# Fitting a minibinder to a RidA family protein

How does a small protein grip a surface where greasy and polar groups sit side by side? Nonpolar atoms gain from being covered, while polar atoms that lose their water need new partners. That is the problem posed by our target, a RidA family protein from Gammaproteobacteria, at a site made of helices and their neighboring loops.

Here is the target: MQKDIISTDKAPQAIGTYSQAISVMGGTTVYLSGQIPLIPETMEMVEGDISTQIHQVFKNLTAVCEAADGDLNNIVKLNIFLTDLGHFPIVNTIMAQYFAQPYPARAAVGVKELPKAAQVEMDAVFVK

And here is the starting binder, 63 residues long: GLSEEEEAPLERFARMFAELSQAEKLEYIAYYEELRADPDMEPPFPGMSFDEFIAFMKREAGV

This is the structural model for those sequences.
């Protein structure tokens, strides 16, 4: 498997925890279903604010990545769904705690609501 | 000092933060200064208060 960063000065520069694009040749592609901040043992929403919920989502994604014999750095595309885009800087701060460069390609969008009244959901594409 | 787990997340954040422009660093600081005033909000680093995190960013930004 070969993974490369694609960047160009002819598009807005990537700043923070994402890359303009990632190319991948070979490997196994794994599509990760969306994770909301459920605690795996109880299937209840983690109690706390948006920061607590984002941490739980990354913990859940980490567990799925490990089951696929990899880690979060195998994620090449991350989609972030928030019920309040005002929380986007918090996503950047916490994502920087879990990911090292090169960062995945990424999109973030605001949505009306998420399952179980979650404030955040993320899905991803993983390659190893 | 911090545990091995806590040091690694902070080092990763610091690496990202160092790549930000001065204006972007100041925007992060201002965002969290405003967030600290909200009693319903929790700091984004487990084991670090808002005051500690803001002080860290100010030191890294030279302010």
């Amino acid at each position: 498997m070969q993974k490369d960063i694609i960047s160009t000065d002819k598009a807005p520069q990537a700043i923070g925890t994402y890359s303009q694009a990632i190319s991948v040749m070979g490997g196994t592609t794994v599509y990760l279903s969306g994770q909301i901040p459920l605690i795996p043992e109880t299937m209840e929403m983690v109690e706390g604010d948006i920061s607590t919920q984002i941490h739980q989502v990354f913990k859940n994604l980490t567990a799925v990545c490990e089951a696929a014999d990899g880690d979060l750095n195998n994620i090449v595309k991350l989609n972030i769904f928030l019920t309040d885009l005002g929380h986007f800087p918090i996503v950047n701060t916490i994502m920087a705690q879990y990911f090292a460069q090169p960062y995945p390609a990424r999109a973030a969008v605001g949505v009306k609501e998420l399952p179980k009244a979650a404030q955040v959901e993320m899905d991803a594409v993983f390659v190893k | 000092g911090l545990s091995e787990e806590e040091e690694a997340p902070l080092e990763r954040f610091a690496r990202m933060f160092a790549e930000l422009s001065q204006a972007e660093k100041l925007e992060y600081i201002a965002y969290y200064e405003e967030l600290r005033a909200d009693p319903d909000m929790e700091p984004p680093f487990p084991g670090m208060s808002f005051d500690e995190f803001i002080a860290f960013m100010k030191r890294e930004a030279g302010v």

Every interface we discuss is predicted, and every change in binding is a computational model's estimate rather than a measurement. Each variant is made from the current lead, the best design so far, and compared with it. Edited residues always belong to the binder.

## The helices and loop around the target's Thr93 and Gln97

We begin in the binder's second helix, with lysine in place of Tyr28. The predicted effect is strongly negative. The tyrosine only grazes the target's Asn92 and Thr93, yet with lysine the binder cannot be placed reliably. Such light contacts hardly explain the loss; perhaps the ring also supports the binder's fold.

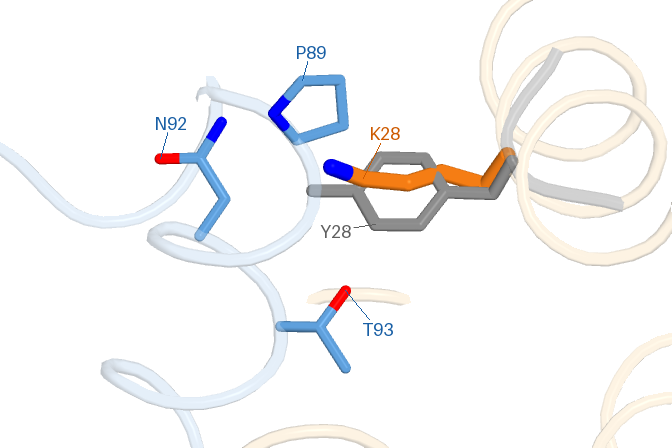
Lysine (orange) in place of Tyr28 (gray), overlaid on the earlier pose beside the target's Pro89, Asn92 and Thr93 (blue). The close-ups each come from a single predicted structure, whose polar contacts are dashed; some don't hold up in repeat predictions, and the text doesn't count them.

In the first helix, glutamine in place of Met16 also has a large negative predicted effect. Methionine lies against the target's Gly16 and Ala96, and the variant has no dependable binding arrangement. The two side chains are similar in size, so polarity is the likely trouble: an amide is costly to pull out of water.

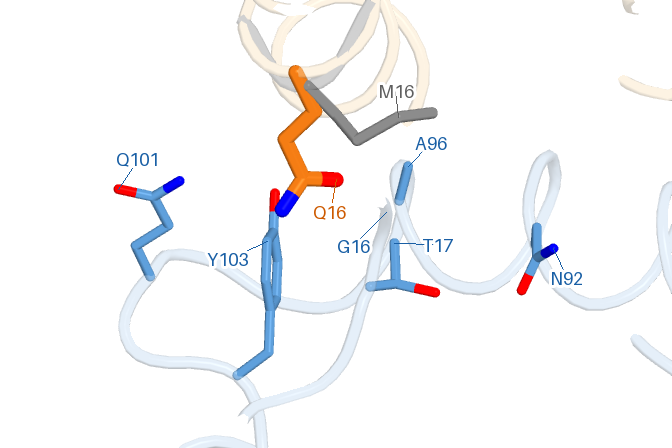
Glutamine in place of Met16, overlaid on the earlier pose near the target's Gly16, Ala96 and Tyr103.

Now take leucine in place of Phe45, in the binder's loop. The predicted effect is negative. The ring rests on the target's Gln97, whereas the smaller leucine only brushes that residue and Thr93. The binder's Arg12 also loses its hydrogen bond to the Gln97 backbone, so the cost may extend beyond the loop.

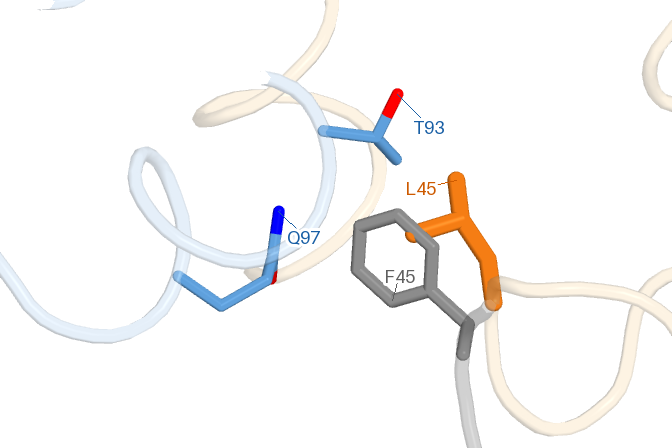
Leucine in place of Phe45, with the target's Thr93 and Gln97.

With leucine in place of Pro9, in the first helix, the predicted effect is sharply negative. Both residues touch the target's Gln97, so the differences lie elsewhere. The binder's Arg12 gains hydrogen bonds to the target backbone, but its Phe13 and Met16 come off the target's Ala96, and its Tyr31 loses a hydrogen bond to the target's Gly86. Branched leucine may shift how the binder sits.

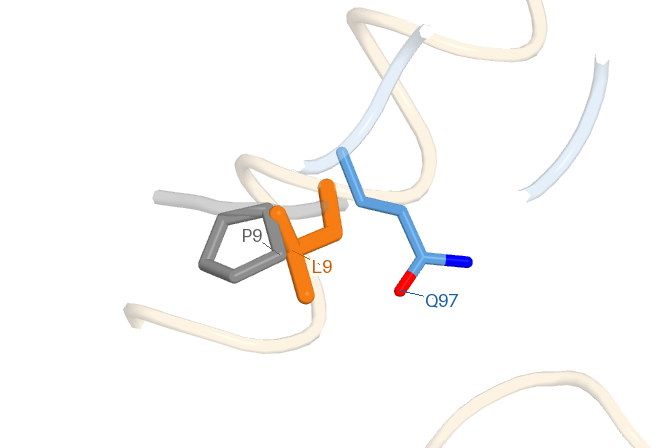
Leucine in place of Pro9, beside the target's Gln97.

## The binder's loop and the edges of the site

Next, two loop edits come together: phenylalanine in place of Met41 and leucine in place of Glu42. Their predicted effect is positive, and both are carried into the current lead. Where methionine skims the surface, phenylalanine settles against the target's Ile50, His87 and Ile90. Leucine keeps a backbone hydrogen bond and packing with the target's Asp49, giving up hydrogen bonds to Ser51 and Thr52 but removing a negative charge from beside that aspartate. Better nonpolar burial and less repulsion are both plausible, and we cannot divide the credit.

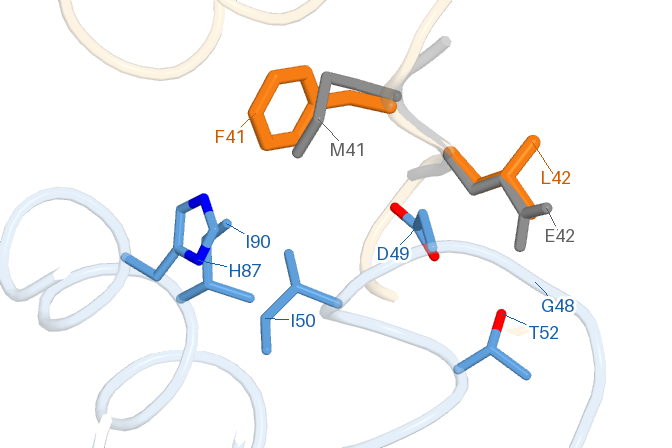
Phenylalanine in place of Met41 and leucine in place of Glu42, with the target's Asp49, Ile50, His87 and Ile90.

Further along the loop, glutamine in place of Pro46 gives a strongly negative predicted effect. Proline sits against the target's His55, while glutamine finds no lasting partner. A new hydrogen bond from the binder's Tyr28 to the target's Asn92 does not compensate. Because proline restricts the backbone, it may also hold this loop in shape.

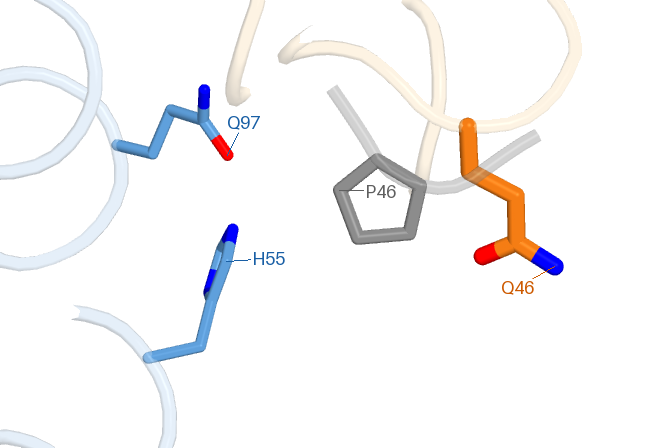
Glutamine in place of Pro46, near the target's His55 and Gln97.

What about glutamate in place of Tyr31, in the second helix? The predicted effect is negative, and large. Tyrosine does two jobs, covering the target's Pro89 and Ile90 and hydrogen bonding to the backbone of Gly86. With glutamate, no convincing complex emerges, probably because a carboxylate is a poor cover for nonpolar side chains.

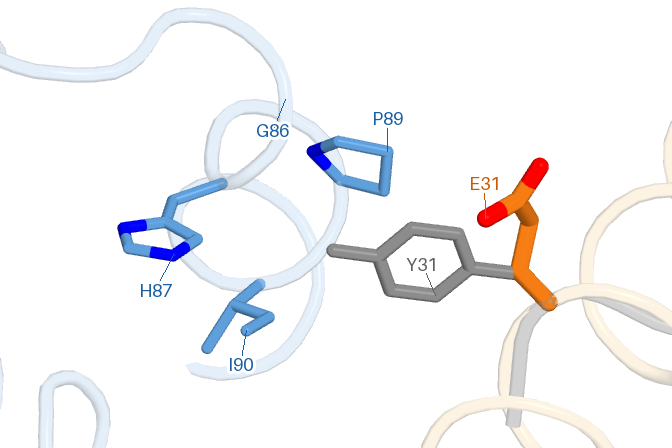
Glutamate in place of Tyr31, overlaid on the earlier pose by the target's Gly86, Pro89 and Ile90.

For lysine in place of Glu19, in the first helix, the predicted effect is heavily negative. In the current lead this glutamate makes only glancing contact with the target's Gln101, yet reversing its charge leaves the binder's position uncertain. The contacts do not explain why.

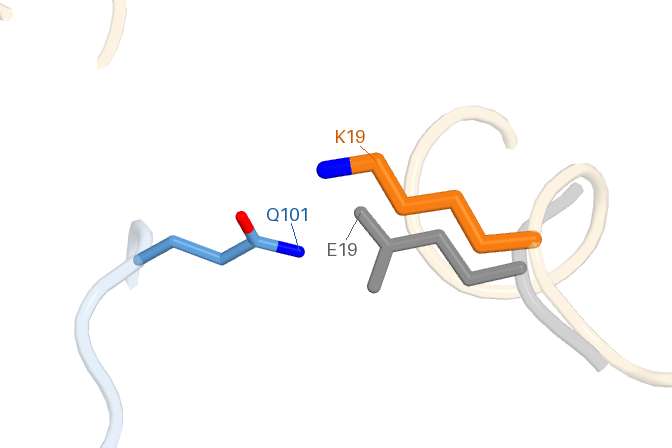
Lysine in place of Glu19, overlaid on the earlier pose next to the target's Gln101.

Back in the loop, threonine in place of Leu42 has an essentially neutral predicted effect, so leucine stays. Threonine preserves the backbone hydrogen bond and packing with the target's Asp49, and adds another hydrogen bond to it. That addition may simply replace a bond to water.

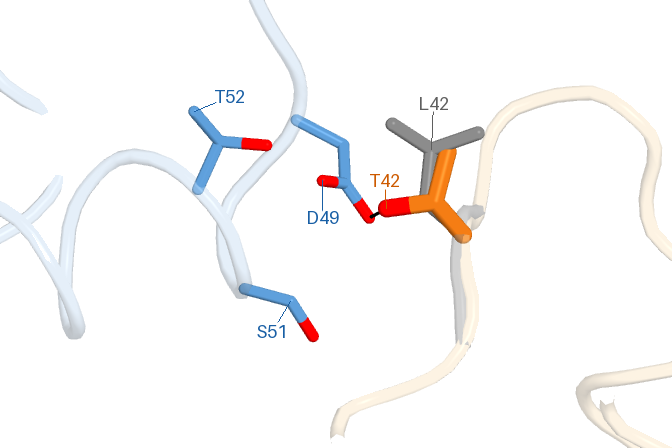
Threonine in place of Leu42, with the target's Asp49, Ser51 and Thr52.

Combine serine in place of Glu19 with glutamate in place of Tyr31, and the predicted effect is strongly negative. The binder has no trustworthy placement. The edit at 31, which removes the ring from the target's Pro89 and Ile90, does similar harm alone, so we learn little about the serine.

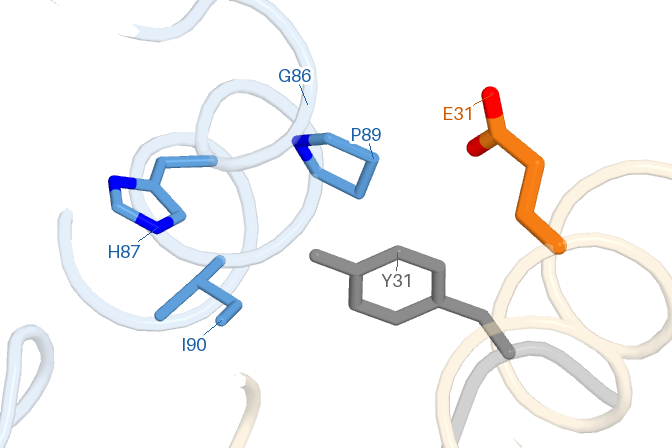
Glutamate in place of Tyr31, with the target's Gly86, His87, Pro89 and Ile90.

Another variant pairs glutamate in place of Tyr32, in the second helix, with leucine in place of Phe45. Here too the predicted effect is large and negative. In the current lead, the tyrosine leans on and hydrogen bonds to the target's Thr93, and the phenylalanine covers the target's Gln97. With both rings gone, the complex cannot be modelled with confidence, and neither edit can take the blame alone.

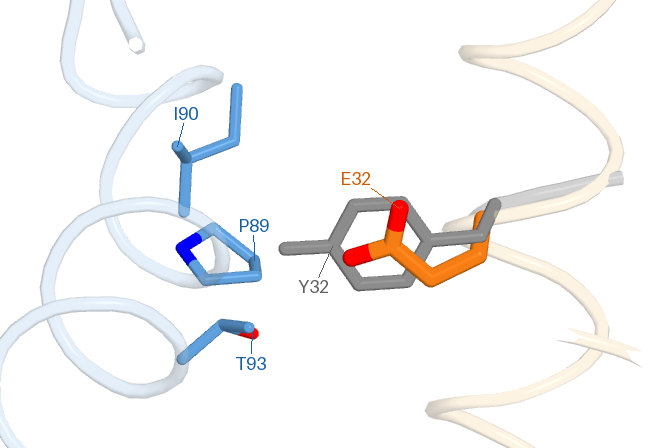
Glutamate in place of Tyr32, overlaid on the earlier pose near the target's Pro89, Ile90 and Thr93.

## The face of the binder's first helix

Consider tryptophan in place of Met16. The predicted effect is positive, and this variant becomes the current lead. Methionine by now touches the target's Gly16, Ala96 and Tyr103. Tryptophan keeps those contacts, extends to Thr17 and Asn92, and hydrogen bonds to the Gly16 backbone. Its broad ring plausibly fills this space more completely. The second helix may contribute too, as the binder's Tyr28 now meets the target's Pro89 and hydrogen bonds to Asn92.

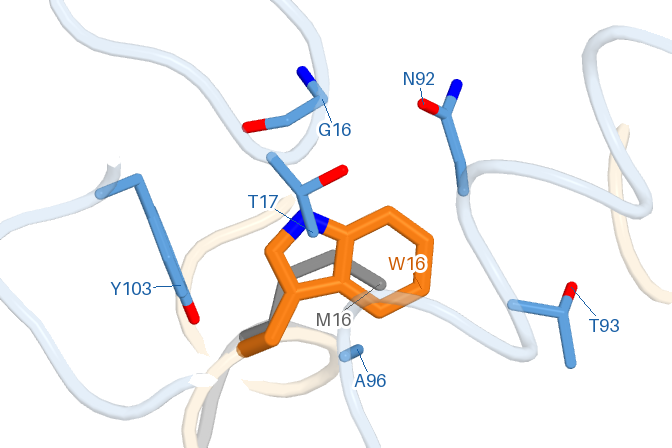
Tryptophan in place of Met16, among the target's Gly16, Thr17, Asn92, Ala96 and Tyr103.

Methionine in place of Pro9 brings a positive predicted effect and joins the current lead. Proline touches the target's Gln97, while methionine reaches Tyr98 as well. Recall how leucine fares here in the starting design: the benefit probably comes from a long, flexible side chain, more than from simply removing proline. The binder's Trp16 loses its hydrogen bond in this variant, which suggests that bond is dispensable.

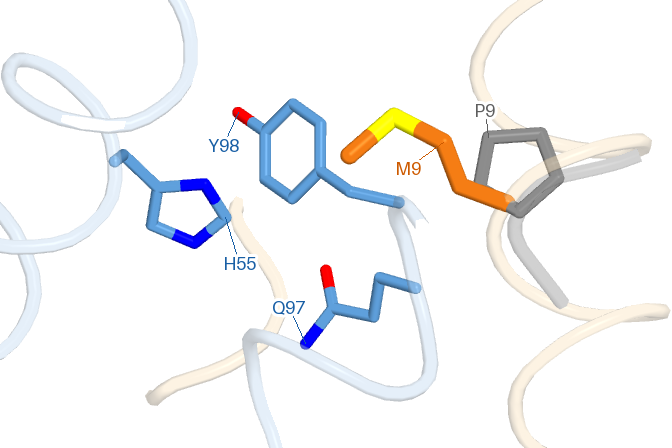
Methionine in place of Pro9, with the target's His55, Gln97 and Tyr98.

With asparagine in place of Trp16, we see a strongly negative predicted effect. Asparagine hydrogen bonds to the target's Tyr103 and to the backbone of Ala96 and Phe99, but gives up the packing on Gly16, Thr17 and Asn92. The binder's Tyr28 also loses its grip on the target's Pro89 and Asn92. Together with the glutamine variant, this suggests that covering surface matters more here than adding polar bonds.

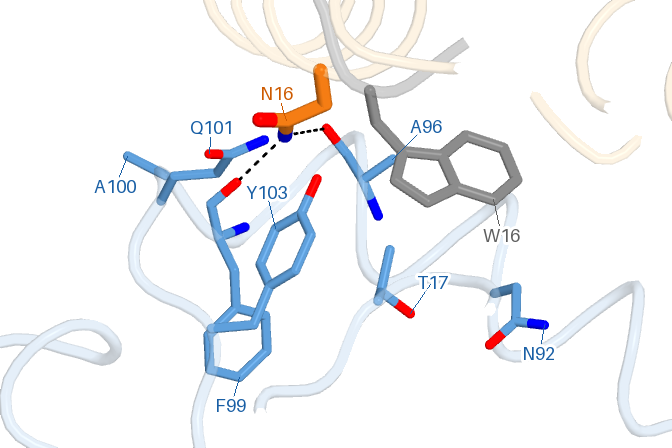
Asparagine in place of Trp16, near the target's Asn92, Ala96, Phe99 and Tyr103.

## The rim at the target's Ile15 and the aromatic contacts

In the second helix, alanine in place of Glu24 has a negligible predicted effect and is not kept. Glutamate just reaches the target's Ile15, and alanine makes no persistent contact. There seems to be little here to lose.

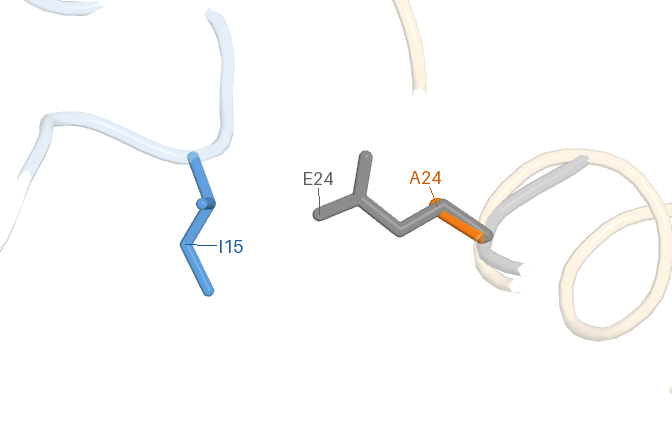
Alanine in place of Glu24, beside the target's Ile15.

For tyrosine in place of Phe41, in the loop, the predicted effect is about neutral, and phenylalanine remains. Either ring lies against the target's Ile50, His87 and Ile90. Tyrosine adds a hydrogen bond to His87, which perhaps only repays the cost of taking its hydroxyl out of water.

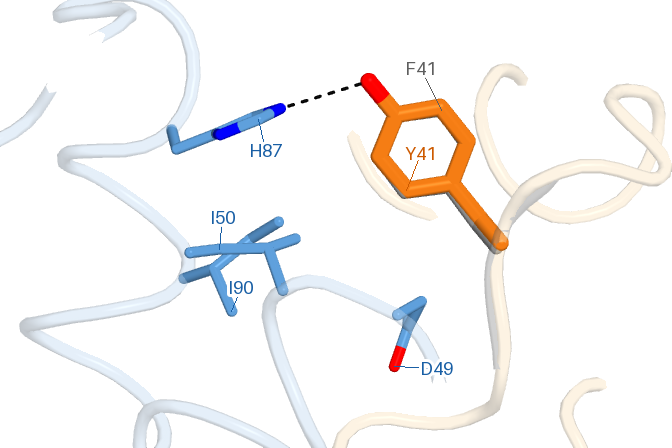
Tyrosine in place of Phe41, with the target's Ile50, His87 and Ile90.

Serine in place of Tyr32 has a negative predicted effect. Tyrosine both touches and hydrogen bonds to the target's Thr93, while serine holds no stable contact. It still has a hydroxyl, but apparently too short a reach from the second helix.

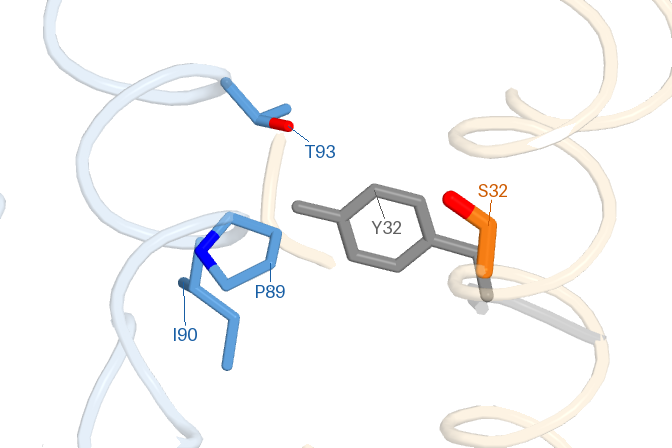
Serine in place of Tyr32, near the target's Pro89, Ile90 and Thr93.

Between the first two helices, we have phenylalanine in place of Leu20, and the predicted effect is negative. Leucine grazes the target's Ile15; the larger ring does no more than graze Ile15 and Gly16. These contacts offer no clear reason for the loss.

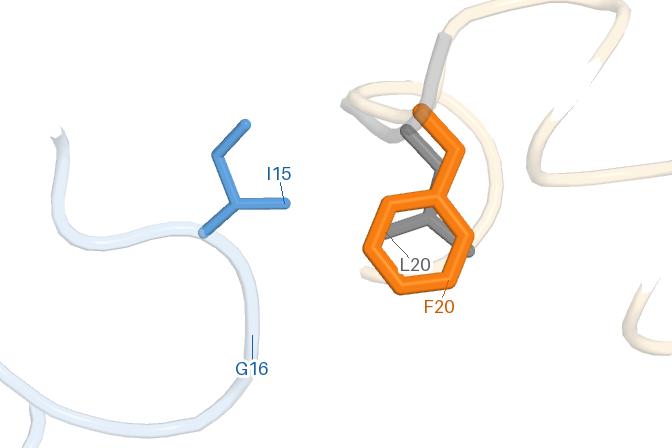
Phenylalanine in place of Leu20, by the target's Ile15 and Gly16.

Leucine in place of Phe45 now returns, on the current lead. The predicted effect is roughly neutral, so the edit is not carried forward. This time leucine maintains the packing on the target's Gln97, and the binder's Arg12 keeps its hydrogen bond. The intervening edits may steady the interface enough to tolerate a change that harms the starting design.

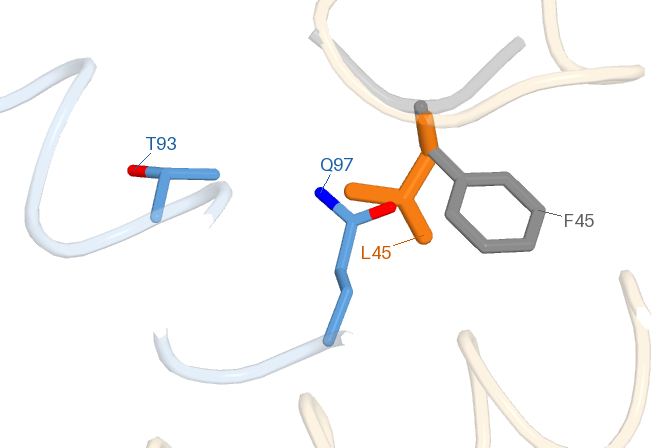
Leucine in place of Phe45, alongside the target's Thr93 and Gln97.

## The interface as a whole

The best design carries methionine in place of Pro9, tryptophan in place of Met16, phenylalanine in place of Met41 and leucine in place of Glu42. Against the start, their combined predicted effect is strongly positive, and the interface is modelled with confidence.

Its sequence is: GLSEEEEAMLERFARWFAELSQAEKLEYIAYYEELRADPDFLPPFPGMSFDEFIAFMKREAGV

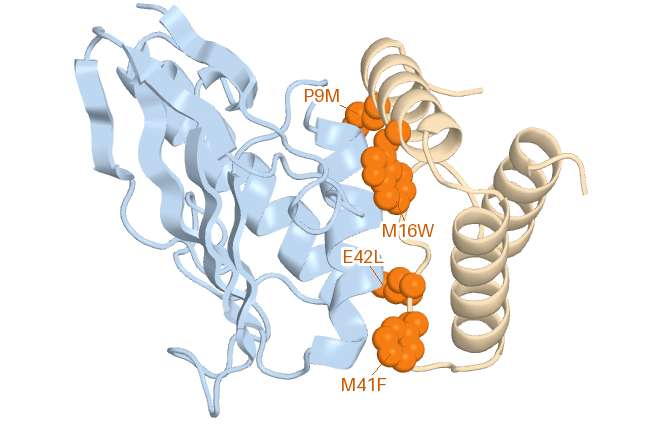
The whole final complex, with the target in pale blue, the binder in pale orange and side chains that differ from the start as orange spheres.

So what does this target want? On the binder's first helix, the predictions favor a long, flexible nonpolar residue at 9, reaching the target's Gln97 and Tyr98, and a broad aromatic at 16, spanning the target's Gly16, Ala96 and Tyr103. On the second helix, they favor keeping tyrosines at 28, 31 and 32, which offer both packing and hydrogen bonds along the target's stretch from Gly86 to Thr93.

In the loop, they favor an aromatic at 41 against the target's Ile50 and Ile90, together with an uncharged residue at 42 beside the target's Asp49. Proline is preferred at 46, and phenylalanine is the safer choice at 45. They argue against amides at 16 or 46, leucine at 9, lysine at 19, phenylalanine at 20, and trading those tyrosines for charged or tiny residues. Throughout, predicted binding tends to reward well-fitted packing, while an extra hydrogen bond alone buys little.